# Mutating a helical minibinder against an Eggerthella lenta autolysin

A leucine on a loop of the target stood out in the starting model, with side chains from two binder helices gathered around it. The target was the bifunctional autolysin of Eggerthella lenta, possibly a single domain of it, and the binder was a 93-residue minibinder. All structures and binding effects described here were computed, and none was measured.

Target sequence: MRDRSQRLHWIETLIGKDRQEARRNNALVIPTDDGDMAIAFSSIVEVVAASRVQPLALLPEQFCGVLFRGNELAPIVDTRAPDTGPGHVVLVEGEGCLLGLQFYGTPYVVDLDETEHALLAIERRPSFPSETLPLLDIDAVAKALLALD

Starting binder: SRKERLRKRIKDLLKLARELESAMENDPNFDDEVQSILVQLKFFMIVVRTVLRKLDKVEPGDKEALDLVERTLNQMEDISKMFEDFVERRRRQ

This is the structural model for those sequences.
């Protein structure tokens, strides 16, 4: 079955998020090696092409590069998705920290008020009930990354 | 040796980053902009320390590994100028 609504609808929805912020509690769902994970629109700054990531060798293994956005330096974490096709980075902000999550594949949008979800401090683990969508706690992710040795 | 010269450059870079951090932590007009720079500096120092630790495991005659460290360090030194420029602008206010 073909579904034309699966084309780049998430881009159009994300572009309009400011117009809709008062009416919907939306999240962007990205594919990762550990399954689909949701990111609340309120945490999203921008989605950009992975080609904008500057590789920086010898980074801690959690990072795949950095991205400059104006005068801001953002670390980029790879979600360990399969390395197929062009990738994207969702830039998020938590605890005053701008950071990026690099993913591959096609994301989609959900309404958190209509979707069973649970907060996940780290982008994976532990297992939730099988019908529950992990919602990434961006503040907790930022804190964990800044606590690296 | 080349390895020792690179180690010194990395340690100098780490020292610079800590000085910039201290200057921003003591800024009398601390605001959201200063907080953002402090977060970025903390990440930057994590990377600098990681590069130093990895350099320590590189054999002195391993030209390819030393070339990689040097290219990475050049990028990091360029990034550090962004932080220096910001701190200098804040100190003139």
């Amino acid at each position: 079955m073909r579904d034309r609504s699966q084309r780049l609808h998430w881009i159009e929805t994300l572009i309009g998020k400011d117009r809709q912020e008062a009416r919907r509690n939306n999240a962007l769902v990205i594919p990762t090696d550990d399954g689909d994970m949701a990111i609340a629109f309120s945490s999203i700054v921008e989605v950009v092409a992975a080609s904008r990531v500057q590789p920086l060798a010898l980074l801690p293994e959690q990072f795949c590069g950095v991205l400059f956005r104006g005068n801001e330096l953002a670390p980029i974490v790879d979600t360990r998705a399969p390395d197929t096709g062009p990738g994207h980075v969702v830039l998020v902000e938590g605890e005053g920290c701008l950071l990026g999550l690099q993913f591959y594949g096609t994301p989609y949008v959900v309404d958190l008020d209509e979707t069973e979800h649970a907060l996940l401090a780290i982008e994976r683990r532990p297992s939730f009930p099988s019908e529950t969508l992990p919602l990434l706690d961006i503040d907790a992710v930022a804190k964990a990354l800044l606590a690296l040795d | 040796s080349r390895k020792e010269r690179l180690r010194k450059r990395i340690k100098d870079l780490l020292k610079l980053a800590r000085e910039l951090e201290s200057a921003m932590e003591n800024d009398p007009n601390f605001d959201d902009e200063v907080q953002s720079i402090l977060v970025q500096l903390k990440f930057f120092m994590i990377v600098v320390r990681t590069v130093l630790r990895k350099l320590d495991k590189v054999e002195p005659g391993d030209k390819e590994a030393l070339d990689l460290v040097e290219r990475t360090l050049n990028q990091m030194e360029d990034i550090s100028k962004m932080f220096e420029d910001f701190v200098e602008r804040r100190r003139r206010q």

That leucine was the target's Leu58, part of a largely hydrophobic site that also included Phe63, Phe68, Pro75 and Leu146. The binder met this surface with its second and third helices. Each variant carried mutations in the binder and was compared with the current lead, initially the starting design.

1. F43L+T72K+M82I changed binder Phe43, which lay against target Phe63, Val66 and Pro75, along with Thr72 on target Leu58 and Met82 on target Phe68. The result was a large predicted loss, and the variant could not be placed reliably. Removing an aromatic ring and bringing a charge toward Leu58 were both plausible causes.

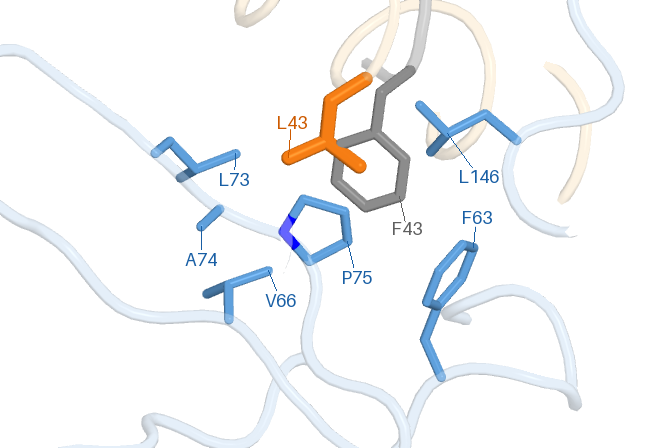
F43L near target Phe63, Val66 and Pro75, with the old side chain gray, the new one orange and target residues blue. These views use one predicted model apiece and draw its polar contacts as dashes; only those that persist from model to model count as bonds in the text.

2. T72M+Q75Y enlarged two residues of the binder's third helix, Thr72 against target Leu58 and Gln75 against target Leu56. The pair was predicted to diminish binding sharply. No dependable pose emerged, perhaps because there was too little room for the added bulk.

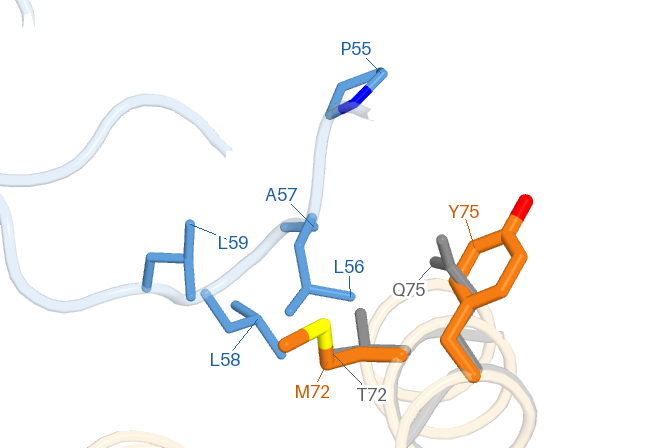
T72M+Q75Y laid onto the earlier design's pose, beside target Leu56 and Leu58.

3. I46R+R49K replaced binder Ile46, which rested on target Leu146 and Leu148, and Arg49, which grazed target Asp149. The predicted effect was neutral, and the lead stayed. Arg46 lay against Asp149, Lys49 made no lasting contact, and the binder lost several contacts with the target's Leu58 loop while its Met82 reached target Leu73. Gains and losses may have cancelled.

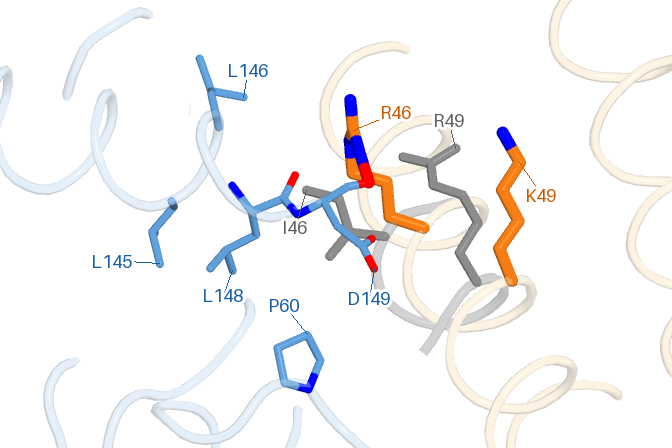
I46R+R49K near target Leu146, Leu148 and Asp149.

4. Q35H+F43Y altered binder Gln35, which had no stable partner, and added a hydroxyl to the ring that touched target Phe63, Val66 and Pro75. This gave a predicted gain and became the current lead. Tyr43 kept Phe63 and Pro75 and traded Val66 for target Leu145 and Leu146, while His35 only brushed target Glu95 and Gly96. A ring spanning more of the pocket seemed the likelier explanation, though neither mutation was tested alone.

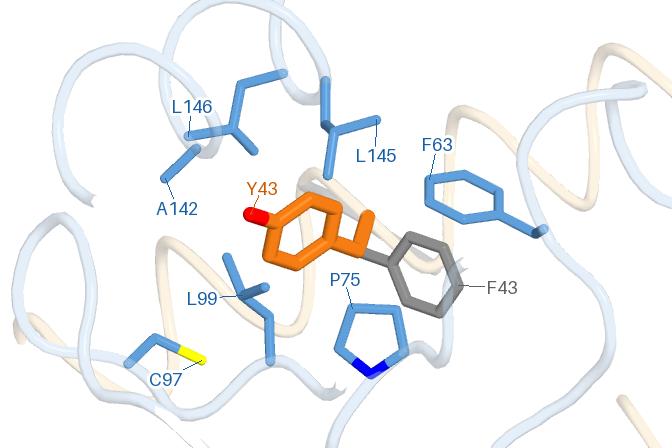
F43Y among target Phe63, Pro75, Leu145 and Leu146.

5. E4D+Q40E+V47G involved binder Glu4, which had no steady contact, Val47 on target Leu59, and Gln40, which touched target Glu72, Leu73 and Cys97 and hydrogen-bonded to the Leu73 backbone. The combination was predicted to boost binding greatly and took over as the lead. Asp4 stayed off the interface, Glu40 kept the glutamine's contacts, and Gly47 only skimmed Leu59. Binder Thr50 now reached Leu59, and binder Ser36 hydrogen-bonded to the backbone of target Gly96. Removing the valine may have let the helix settle closer, but the contacts did not reveal which mutation mattered.

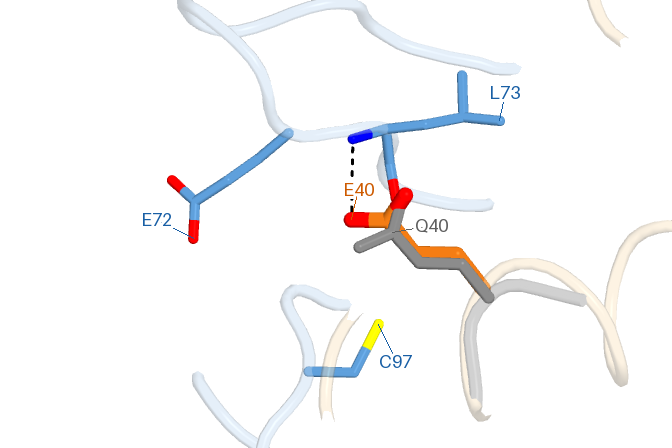
Q40E beside target Glu72, Leu73 and Cys97.

6. H35Q+K54A reverted binder His35, in light contact with target Glu95 and Gly96, and truncated Lys54, which lay on target Leu58 and hydrogen-bonded to the target's Leu59 backbone. A large predicted loss followed, with no trustworthy pose. Since the starting design had docked with Gln35, suspicion fell mainly on losing the lysine, whose hydrocarbon stem and polar tip suit a leucine flanked by exposed backbone.

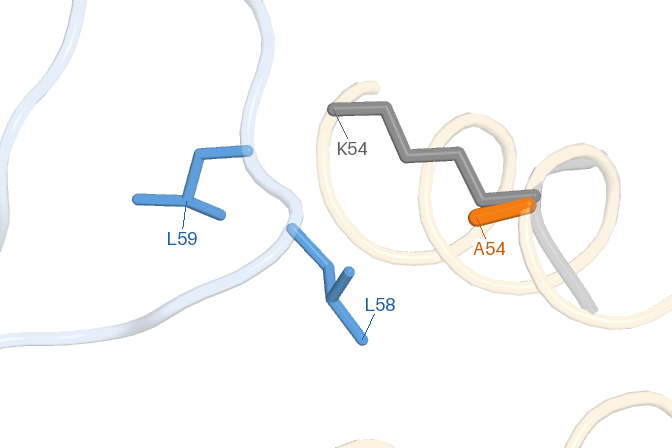
K54A laid onto the earlier design's pose, next to target Leu58 and Leu59.

7. E40K+Y43R+F83L changed binder Glu40, hydrogen-bonded to the target's Leu73 backbone, Tyr43 in the pocket by target Phe63 and Pro75, and Phe83 on Leu73. The predicted effect was strongly negative, and the binding geometry was uncertain. Arginine would be costly to bury in a nonpolar pocket, and lysine cannot accept a hydrogen bond as glutamate or glutamine can.

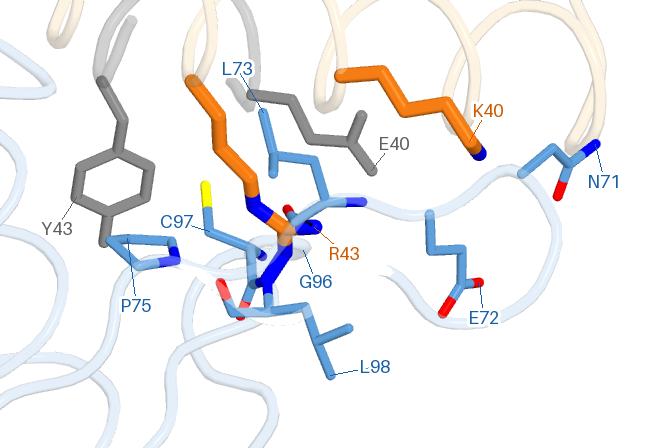
E40K+Y43R near target Glu72, Leu73, Pro75 and Cys97.

8. Y43L+V69I+F83P replaced the binder's pocket tyrosine, Val69 on target Leu58, and Phe83 on target Leu73. Predicted binding fell steeply. Leu43 kept target Pro75, Leu145 and Leu146 but missed Phe63, and Pro83 left Leu73. Ile69 still touched Leu58, though binder Val51 no longer did. New hydrogen bonds formed to target Asn71 and Glu72, but binder Glu40 came close to the like charge of Glu72. An underfilled pocket or a proline-distorted helix could have been responsible.

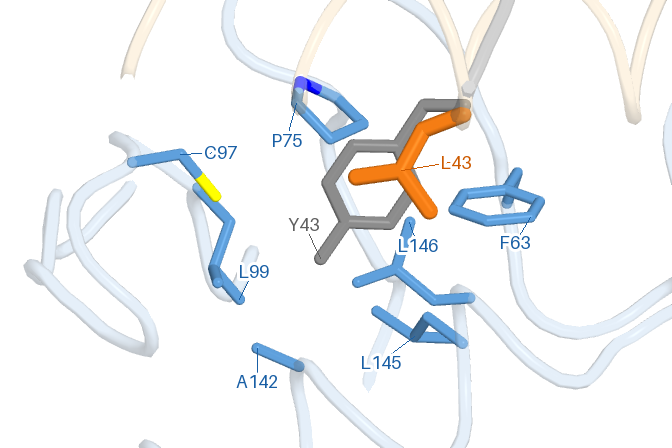
Y43L among target Phe63, Pro75, Leu145 and Leu146.

9. K42Q+L68H exchanged binder Lys42, at the fringe of target Leu146, and Leu68, seated on target Ala57 and Leu58. This was predicted to diminish binding severely. Both new residues kept the same partners, and new hydrogen bonds reached the target backbone at Leu58 and Ala142. However, binder Ile79 lost target Phe68, and binder Glu40 left target Cys97 and sat near the negative charge of target Glu72. Polar histidine was probably a poor cover for the leucine, although its effect was not isolated.

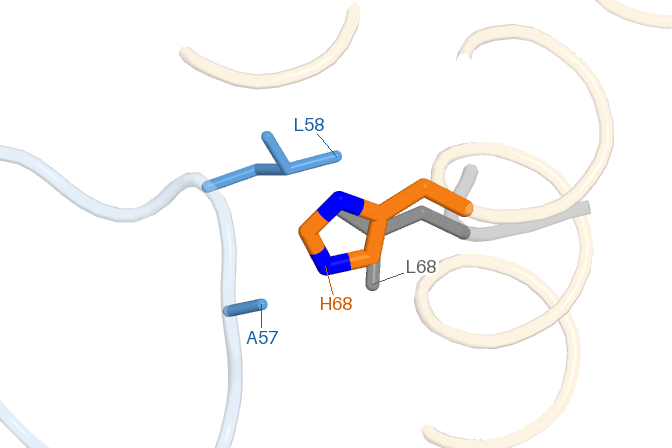
L68H against target Ala57 and Leu58.

10. V39F+T50L put larger side chains at binder Val39, which touched target Cys97 and Leu146, and Thr50, which touched target Leu59 and Pro60. The predicted loss was large, and no convincing pose was found. Crowding at either position could have held the second helix away from the target.

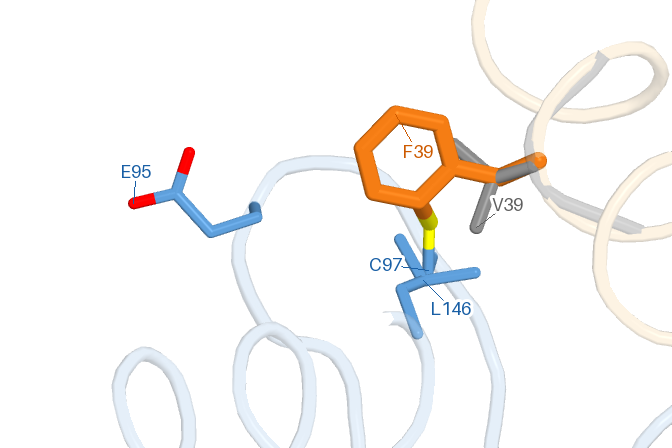
V39F near target Glu95, Cys97 and Leu146.

11. I37K+T50S changed binder Ile37, which just reached target Asn71, and removed a methyl group from Thr50, on target Leu59 and Pro60. The predicted effect was positive, making this the current lead. Lys37 hydrogen-bonded to the Asn71 backbone, and Ser50 kept both neighbours while hydrogen-bonding to the backbone of target Leu58. Binder Ile46 also reached Pro60. Either new bond could have helped, since both paired a polar side chain with accessible target backbone.

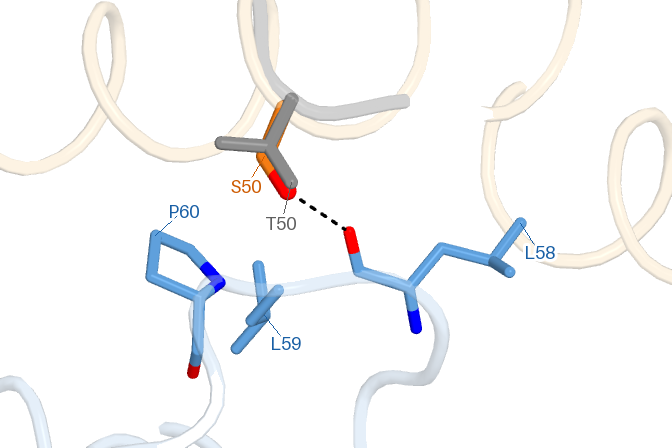
T50S beside target Leu58, Leu59 and Pro60.

12. S36K+Y43H replaced binder Ser36, hydrogen-bonded to the target's Gly96 backbone, and Tyr43, now touching target Phe63, Pro75, Cys97 and Leu146. The outcome was a predicted loss. Lys36 exchanged the hydrogen bond for a salt bridge with target Glu93, while His43 touched target Pro75, Leu145 and Leu146 but lost Phe63 and Cys97. The salt bridge apparently could not make up for the lost bond and a smaller, more polar ring.

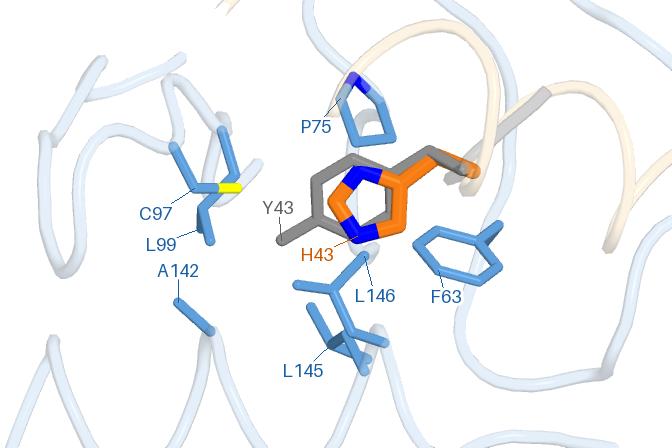
Y43H among target Phe63, Pro75, Cys97 and Leu146.

13. V39N+V69F mutated binder Val39, on target Cys97 and Leu146, and Val69, on target Leu58. Predicted binding was essentially unchanged, so the lead was kept. Asn39 preserved the valine's contacts and added a hydrogen bond to the backbone of target Glu95, and Phe69 stayed on Leu58. This suggested that position 39 cared more about size than polarity, and that position 69 had room to spare.

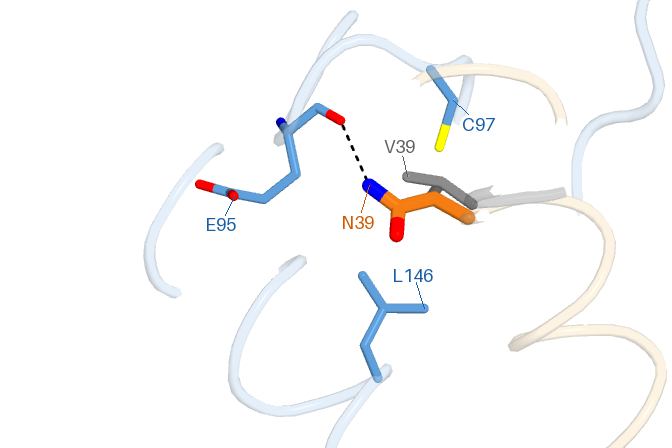
V39N near target Glu95, Cys97 and Leu146.

14. S36N+Y43S altered the binder serine bonded to target Gly96 and the tyrosine lying between target Phe63, Pro75, Cys97 and Leu146. These mutations were predicted to diminish binding. Asn36 lost the hydrogen bond, and Ser43 made only glancing contact with target Leu145 and Leu146. The pocket was probably left largely empty, and, as with leucine and histidine at position 43, contact with Phe63 was gone.

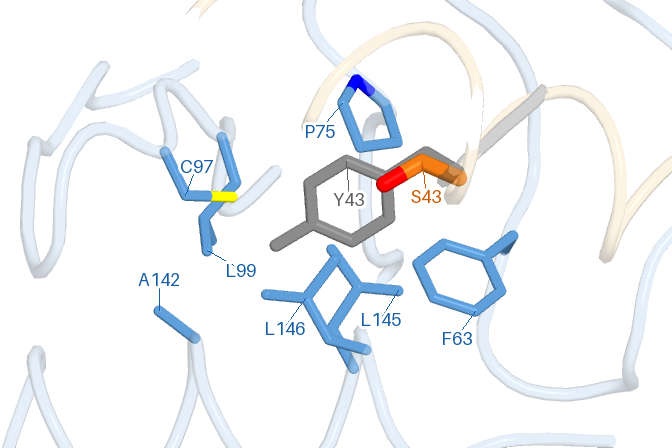
Y43S among target Phe63, Pro75, Leu145 and Leu146.

15. V51I+F83S changed binder Val51, against target Leu58, and Phe83, against target Leu73. There was no appreciable predicted gain or loss, and the lead stood. Ile51 remained on Leu58, while Ser83 made no steady contact. The ring at position 83 thus looked dispensable, hinting that the losses in variants 7 and 8 arose from other mutations or from proline's effect on the helix.

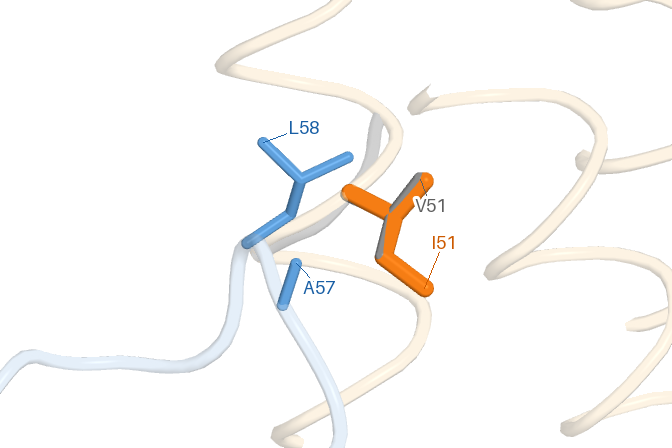
V51I beside target Ala57 and Leu58.

16. G47A+S50K enlarged binder Gly47, which skimmed target Leu59, and Ser50, which lay on target Leu59 and Pro60 and hydrogen-bonded to the target's Leu58 backbone. The predicted effect was negative, and the lead was retained. Ala47 lightly touched Leu59 and Pro60, Lys50 kept the packing but lost the hydrogen bond, and binder Ile46 slipped off Pro60. Together with variants 5, 10 and 11, this suggested that small side chains fitted best against this stretch of loop.

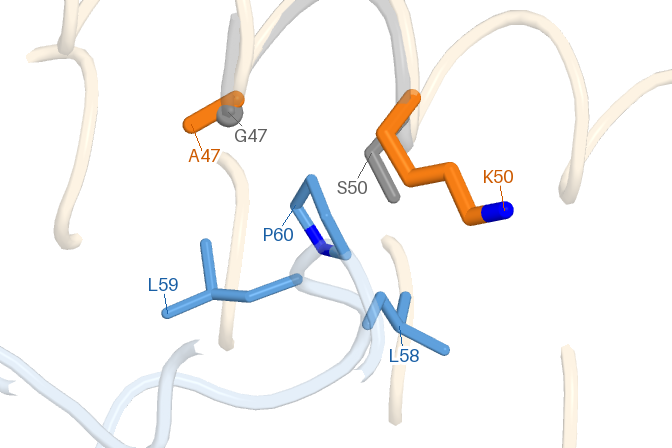
G47A+S50K next to target Leu58, Leu59 and Pro60.

The best design overall was variant 11, which carried E4D+Q35H+I37K+Q40E+F43Y+V47G+T50S. It showed a large predicted gain over the start and had a confidently modelled interface.

Final binder: SRKDRLRKRIKDLLKLARELESAMENDPNFDDEVHSKLVELKYFMIGVRSVLRKLDKVEPGDKEALDLVERTLNQMEDISKMFEDFVERRRRQ

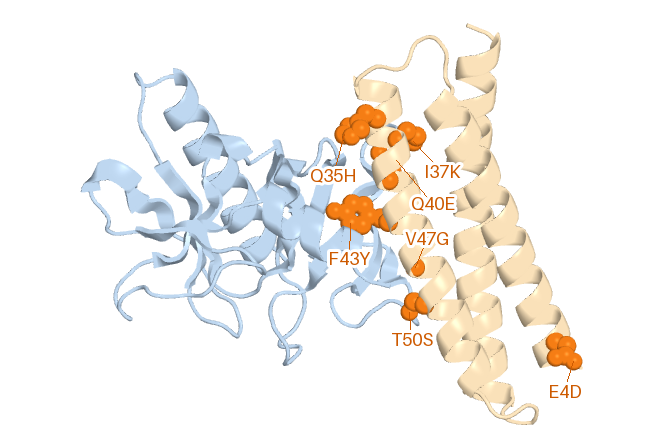
The whole final complex, with the target pale blue, the binder pale orange and side chains that differ from the start as orange spheres.

Although mutations were always tested in groups, the predictions favored a consistent pattern. Binder position 43 did best with a large aromatic ring, preferably tyrosine, reaching target Phe63, Pro75 and Leu146. Target Leu58 was best enclosed by hydrophobic residues at binder positions 51, 68 and 69 together with Lys54, while small binder residues, Gly47 and Ser50, faced target Leu59 and Pro60. Binder Ser36, Lys37, Glu40, Ser50 and Lys54 supplied hydrogen bonds to the target backbone, position 39 suited a compact side chain, and binder Ile79 and Met82 covered target Phe68.

The predictions disfavored variants with smaller or charged residues at binder position 43, added bulk at 39, 47, 50, 72 or 75, lysine at 40, alanine at 54, histidine at 68 or proline within the third helix.